# Minibinder mutations against a ferritin-like diiron protein

The target was a bacterial ferritin-like diiron domain-containing protein.

Target sequence: MNNFICQICGDAYLGEEKPKNCPFCGAREHFIKVGKEADPIVNQKIEISEISGRNLEETLALELRANLIYLCMASVAHRYELKAMYKRLAKVEMEHAVIVTKLLNIALPKVEEQTCSQDDIENFKKTIELEEHAAGLYSKFAKESEEQNIKIFFTALNQAEQDHIELIKNYL

Starting binder sequence: MRRRLTPKDREFLRLLREALRSYDRSDPFDVRRAAAMLFANLQSLDSESQRAIADALENGPDRFYGRIIRAFIAQ

Computed backbone of the complex, before any changes:
Amino acid sequence: MNNFICQICGDAYLGEEKPKNCPFCGAREHFIKVGKEADPIVNQKIEISEISGRNLEETLALELRANLIYLCMASVAHRYELKAMYKRLAKVEMEHAVIVTKLLNIALPKVEEQTCSQDDIENFKKTIELEEHAAGLYSKFAKESEEQNIKIFFTALNQAEQDHIELIKNYL
Amino acid sequence: MRRRLTPKDREFLRLLREALRSYDRSDPFDVRRAAAMLFANLQSLDSESQRAIADALENGPDRFYGRIIRAFIAQ
């Protein structure tokens, strides 16, 4: 049994084998290290550039809105499988938001309530839209980052959003 | 008399204690993360193992988290 620590969120998974994805933030396997090898970005002292600061603030707003949109979709979904899926997506988006607040050293802001469709198909389309927009932004933000650890963060988020897109496409 | 830790439970507890050292209890952000980490990792254990681990945490420097886990498993 090993202590596997995600390099992105810093949270520990205890198990026999390294998970394929971080069970907390969704980061891919190569970001997961055995405990002694881990140096998570949330535990690093980072001087954040002005452009990375603005990009992180935009990310925070986007992730918190996505969290609330997914909770709305969970509340209206017509099958418990979809409810469980949307609740899981909401948790991951909140984990991303929480990481950003740690990087910026700020409190979690309040965000306005969000709406969603009563139609599961419209919600799948909306989810793909949200995730594609986020993936595009995080790719751009990774390229704009001079800080290696901020670049790694946005790379991991871009990959997580792409994995969410693949997940939702299986329902269409 | 008391439910004792199995060898697997002892290894699990040791790793949990190690993981908890990276969380700052004075930071509400880290307290929330640590609680979520504990709940996620304990879900695969039976209720007797969960109670034994909560007891062990309550009898050491991590008693704050031991009480949180016990409140969770009592539900």

All structures and effects on binding were computed, not measured.

## The target's N-terminal strands and nearby Lys102

Trial 1 changed the binder's leucine 15 to isoleucine, glutamate 18 to valine, arginine 33 to glutamate and alanine 40 to phenylalanine. Leu15 had rested against target Met1, Asn2 and Leu14, Glu18 had grazed target Asn3, and Ala40 had met target Phe24. Arg33 had engaged the target through a salt bridge to Asp11, a hydrogen bond to the Cys9 backbone and contact with Val98. The variant was a far poorer predicted binder than the start and had no reliable pose. Placing glutamate beside negatively charged Asp11 was one plausible cause.

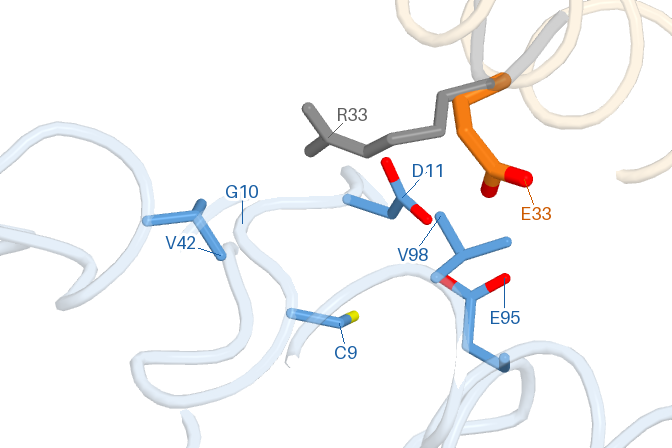
Arginine 33 (gray) to glutamate (orange), overlaid on the earlier pose, with target Cys9, Asp11 and Val98 in blue. In every panel, a dashed line is a polar contact in that particular model; the description keeps to bonds found in a majority of the models.

Trial 2 changed only glutamate 18 to histidine, on the binder's first helix, where it had brushed target Asn3. This was computed to be unfavorable relative to the start. The complex could not be modelled confidently, and so faint an original contact did not explain the loss.

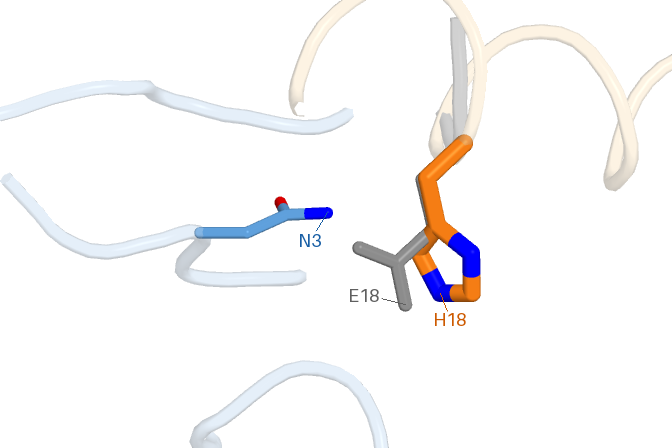
Glutamate 18 to histidine beside target Asn3.

Trial 3 combined leucine 15 to alanine, tyrosine 23 to phenylalanine and phenylalanine 29 to glycine. Leu15 had covered the target's N-terminus, Tyr23 had hydrogen-bonded to target Asp11, and Phe29 had skimmed target Thr101 and Lys102. The set was expected to reduce affinity sharply, and no dependable pose emerged. Lost packing, the missing tyrosine hydroxyl or a helix loosened by glycine could each have contributed.

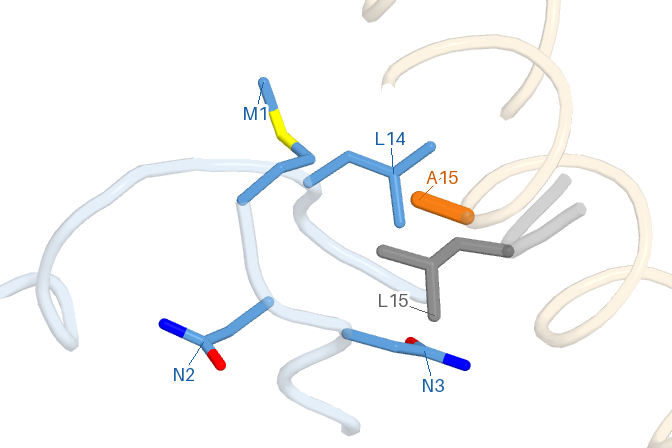
Leucine 15 to alanine near target Met1, Asn2, Asn3 and Leu14.

Trial 4 changed leucine 15 to tyrosine, aspartate 30 to leucine and alanine 40 to glutamine. Leu15 and Ala40 had touched the target around Met1 and Phe24 respectively, while Asp30 had formed a salt bridge with target Lys102. The combination was computed to be strongly unfavorable, leaving the start as the running best. Its pose was uncertain, but it gave up a charge pair and may have crowded the packing sites.

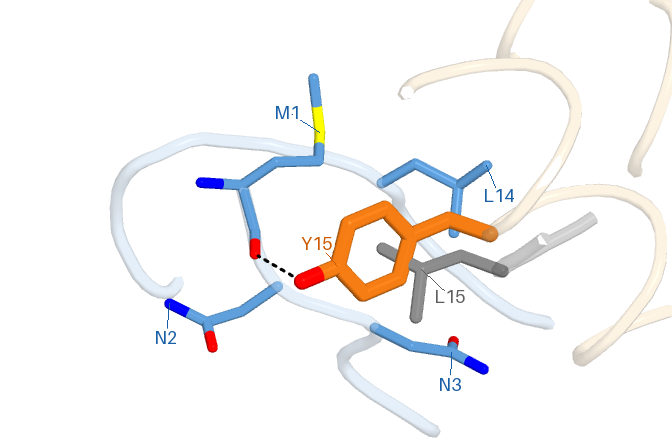
Leucine 15 to tyrosine near target Met1, Asn2, Asn3 and Leu14.

Trial 5 changed phenylalanine 29 to isoleucine, early in the binder's second helix, where the ring had made only glancing contact with target Thr101 and Lys102. This gave a far better predicted binder, which became the running best. Ile29 settled against target Lys102 and Leu108. The compact, branched side chain probably fitted the leucine and the lysine's hydrocarbon stem more closely than the flat ring had.

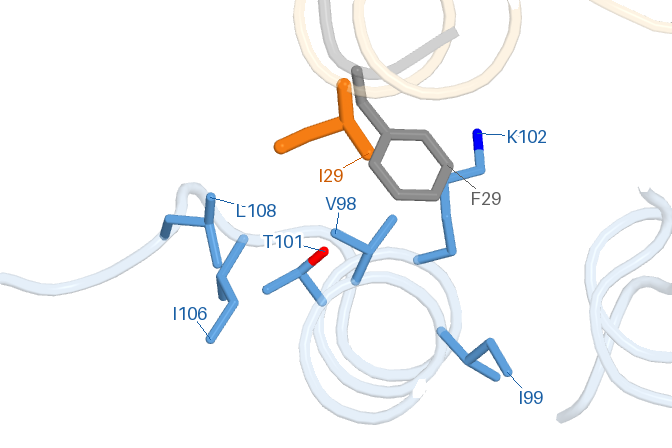
Phenylalanine 29 to isoleucine among target Val98, Thr101, Lys102 and Leu108.

## Around target Asp11, Ala12 and Asn43

Trial 6 paired leucine 16 to isoleucine with alanine 19 to arginine in the first helix. Leu16 had leaned on target Leu14, and Ala19 had lightly touched target Asn3 and Ala12. The pair was expected to reduce affinity greatly compared with the running best. No trustworthy pose resulted. Arginine may have been too large for the space over the strands, although the altered branching at position 16 could also have mattered.

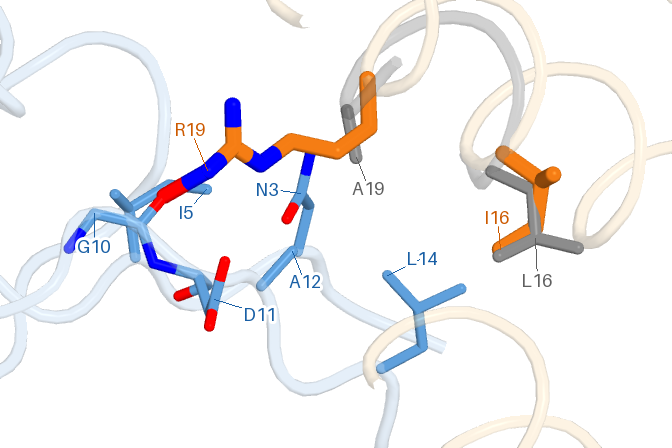
Alanine 19 to arginine and leucine 16 to isoleucine, with target Asn3, Ala12 and Leu14.

Trial 7 changed tyrosine 23 to isoleucine and methionine 37 to glycine. Tyr23 had reached from a binder loop to hydrogen-bond with target Asp11, and Met37 had lain across target Ala12 and Phe24. The result was a much poorer predicted binder whose placement was unresolved. Isoleucine could not supply that hydrogen bond and glycine offered no side chain for packing, so both were plausible causes.

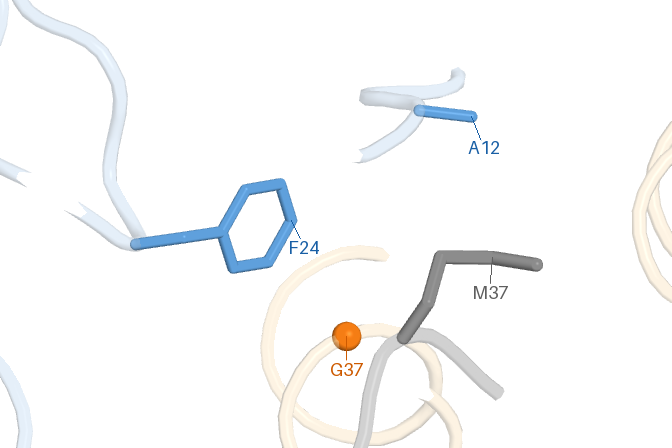
Methionine 37 to glycine beside target Ala12 and Phe24.

Trial 8 changed serine 22 to glycine, aspartate 62 to leucine and phenylalanine 72 to isoleucine. Ser22, at the end of the first helix, had grazed target Gly10 and Asn43. Asp62, in a loop, and Phe72, in the fourth helix, had made no consistent contact with the target. The set was computed to be favorable, and all three mutations were carried forward. Gly22 only brushed Asn43 and the other two still lacked steady partners, so the contacts did not explain the gain.

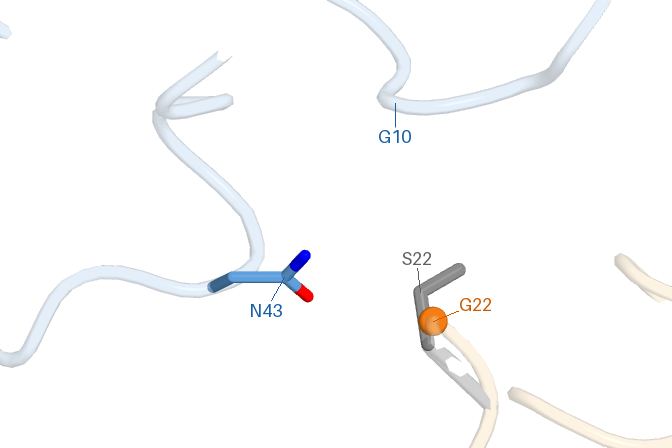
Serine 22 to glycine near target Gly10 and Asn43.

Trial 9 changed glutamate 11 to aspartate, leucine 16 to phenylalanine, alanine 19 to aspartate and arginine 33 to threonine. Binder Glu11 had touched target Met1 and hydrogen-bonded to its backbone. Leu16 had contacted target Leu14, Ala19 had skimmed target Asn3 and Ala12, and Arg33 had held target Cys9, Asp11 and Val98. These mutations were expected to reduce affinity substantially, and the pose was unreliable. Threonine removed a positive charge close to target Lys102, but any relief was probably outweighed by losing the Asp11 salt bridge or disturbing the first helix.

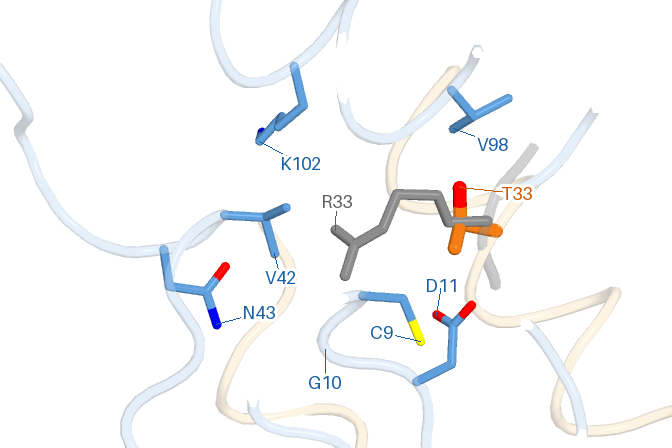
Arginine 33 to threonine, overlaid on the earlier pose, with target Cys9, Asp11, Val98 and Lys102.

## The target helix from Lys91 to Lys102

Trial 10 changed phenylalanine 12 to alanine, isoleucine 29 to tryptophan and arginine 33 to tryptophan. Binder Phe12 had covered target Met1 and Leu14, Ile29 had rested on target Lys102, and Arg33 had spanned target Cys9, Asp11 and Val98. The variant was computed to be highly unfavorable and could not be placed with confidence. Two bulky rings may have pushed the second helix away while alanine thinned the packing of the first.

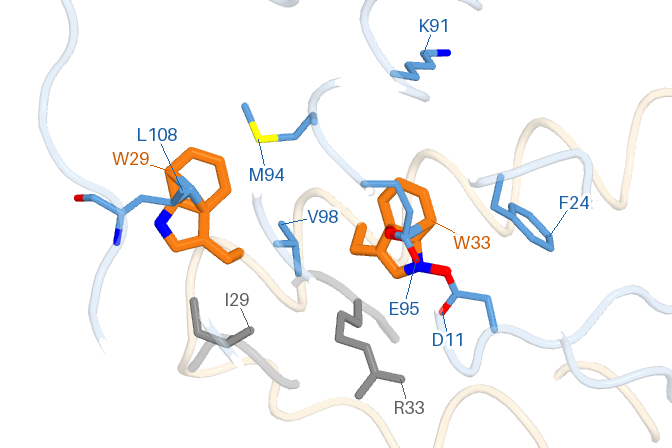
Arginine 33 and isoleucine 29, each to tryptophan, with target Asp11, Glu95, Val98 and Leu108.

Trial 11 combined aspartate 27 to asparagine with alanine 36 to asparagine. Asp27, in a binder loop, had formed a salt bridge with target Lys102, and Ala36 had just reached target Phe24. The pair was expected to enhance affinity and entered the running best.

Asn27 kept only slight contact with Lys102, while Asn36 hydrogen-bonded to target Glu95. Elsewhere, the binder's Gly22 backbone gained a hydrogen bond to target Asn43, Arg33 met target Val42, and binder Lys8 lost its packing against target Met1. The new hydrogen bonds may have more than repaid the lost salt bridge, though neither mutation was tested alone.

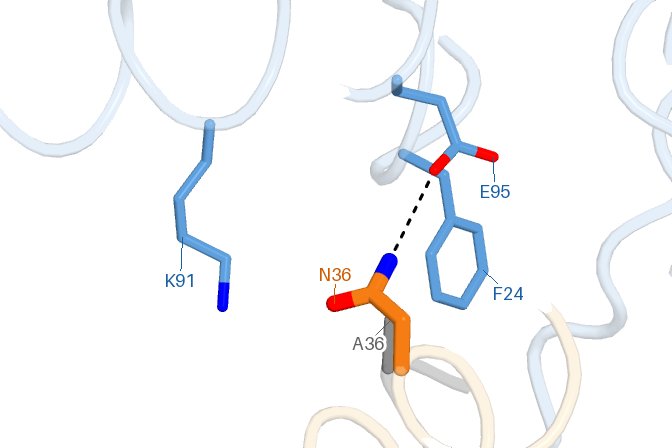
Alanine 36 to asparagine near target Phe24, Lys91 and Glu95.

## The target backbone from Cys9 to Leu14

Trial 12 changed arginine 33 to lysine, phenylalanine 39 to tyrosine and asparagine 41 to threonine, all in the second helix. Arg33 had contacted target Cys9, Asp11, Val42 and Val98, and Phe39 had grazed target Lys91. Asn41 had hydrogen-bonded to the backbone of target Ala12 and Leu14. This variant was a far poorer predicted binder than the running best.

Lys33 preserved the Cys9 hydrogen bond and Asp11 salt bridge, while Tyr39 found no steady partner. Thr41 still touched Leu14 but lost the backbone hydrogen bonds. Binder Gly22 also lost its bond to target Asn43, although Tyr23 gained one to the target's Ala12 backbone. Threonine's shorter reach toward the strand was a likely contributor, but its effect was not isolated.

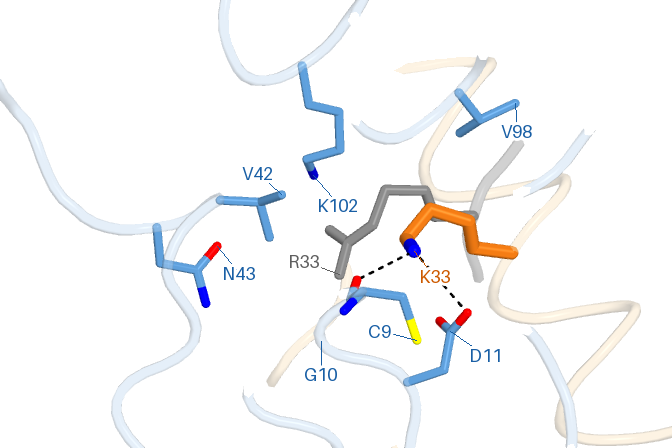
Arginine 33 to lysine among target Cys9, Asp11, Val42, Val98 and Lys102.

Trial 13 changed glutamate 11 to alanine, leucine 16 to proline, tyrosine 23 to arginine and arginine 33 to lysine. Binder Glu11 had bonded to the target's Met1 backbone, Leu16 had met target Leu14, and both Tyr23 and Arg33 had engaged target Asp11. A large reduction in affinity was expected, with no reliable pose to inspect. Proline, which lacks a backbone amide hydrogen, may have disrupted the first helix, compounding the changes to polar contacts.

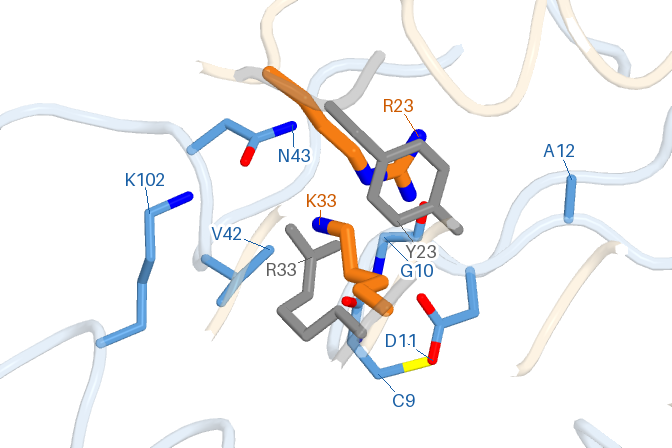
Arginine 33 to lysine and tyrosine 23 to arginine, overlaid on the earlier pose, with target Cys9, Asp11 and Ala12.

Trial 14 changed only methionine 37 to isoleucine, at the binder's contact with target Ala12 and Phe24. The mutation was computed to be strongly unfavorable and left the pose uncertain. Hydrophobicity alone apparently did not suffice. Methionine's long, flexible chain probably filled a space that neither branched isoleucine nor the glycine of trial 7 could match.

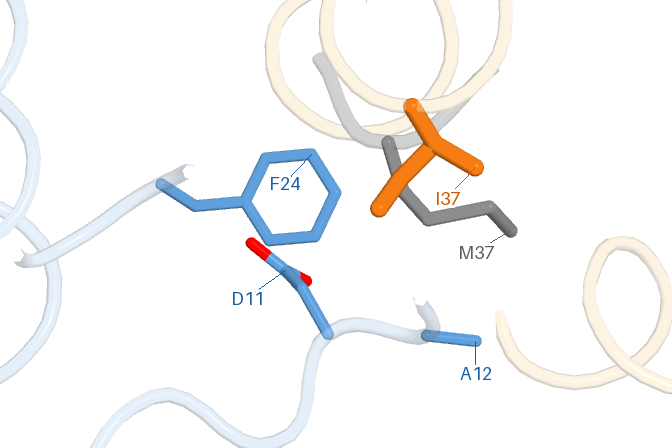
Methionine 37 to isoleucine beside target Asp11, Ala12 and Phe24.

## The flanks of the interface

Trial 15 changed glycine 22 to lysine, isoleucine 29 to glutamate, arginine 32 to valine and asparagine 36 to glutamate. The Gly22 backbone had bonded to target Asn43, and Ile29 had lain against target Lys102. Arg32 had brushed target Met94, Val98 and Leu108, while Asn36 had hydrogen-bonded to target Glu95. The outcome was a much poorer predicted binder without a dependable pose. Repulsion between Glu36 and target Glu95 was a possible cause, as was the loss of hydrophobic packing at position 29.

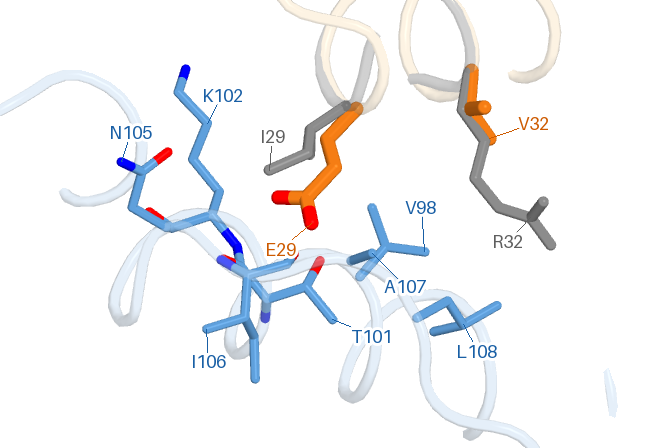
Isoleucine 29 to glutamate and arginine 32 to valine, overlaid on the earlier pose, with target Val98, Lys102 and Leu108.

Trial 16 changed arginine 4 to proline, leucine 15 to valine, phenylalanine 39 to glutamate and alanine 40 to leucine. Arg4, in a binder loop, had lacked a steady target partner. Leu15 had contacted target Met1, Asn2 and Leu14, Phe39 had skimmed target Lys91, and Ala40 had rested on target Phe24. Together they were expected to enhance affinity, and the variant became the running best.

Pro4 made no consistent contact, Val15 lay against target Met1, Asn2 and Asn3, Glu39 formed a salt bridge with Lys91, and Leu40 spread across target Tyr13, Pro23 and Phe24. Binder Tyr23 and Arg33 gained hydrogen bonds to the target backbone at Ala12 and Gly10 respectively. The charge pair and broader hydrophobic contact plausibly helped, but no single mutation could be credited.

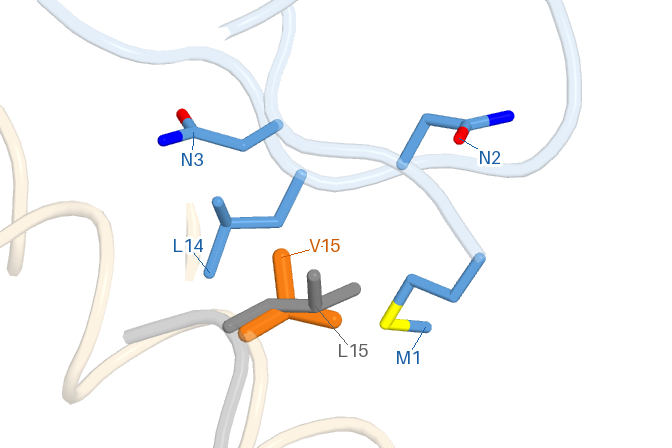
Leucine 15 to valine near target Met1, Asn2, Asn3 and Leu14.

## The whole interface

The overall best design came from trial 16 and also carried the mutations of trials 5, 8 and 11. It was a far better predicted binder than the start, with a confidently modelled interface.

Final binder sequence: MRRPLTPKDREFLRVLREALRGYDRSNPIDVRRAANMLELNLQSLDSESQRAIADALENGPLRFYGRIIRAIIAQ

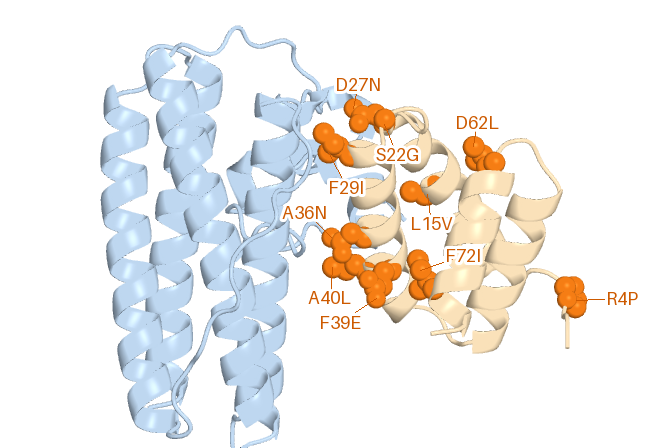
The final complex, with the target pale blue, the binder pale orange and side chains that differ from the start as orange spheres.

The predictions favored a binder that hydrogen-bonded along the target from Cys9 to Leu14. Binder Tyr23 and Arg33 engaged both target Asp11 and the nearby backbone, while Asn41 held the backbone farther along. Hydrophobic side chains surrounded these bonds: binder Phe12, Val15 and Leu16 around target Met1 and Leu14, flexible Met37 over target Ala12 and Phe24, and Leu40 on the adjoining aromatic patch. Along the target helix, the favored design placed compact Ile29 against Lys102, acidic Asp30 and Glu39 opposite Lys102 and Lys91, and neutral Asn36 at Glu95.

Single mutations gave the clearest evidence, with predictions favoring isoleucine over phenylalanine at binder position 29, methionine over isoleucine at 37, and glutamate over histidine at 18. More tentatively, they argued against acids facing target Asp11 or Glu95, proline within the first helix, larger charged residues at 19, and replacing Tyr23, Arg33 or Asn41. Those cautions came from combined mutations, which could not rule out change at any one position: binder positions 15 and 40 were altered both in much poorer predicted binders and in the best one.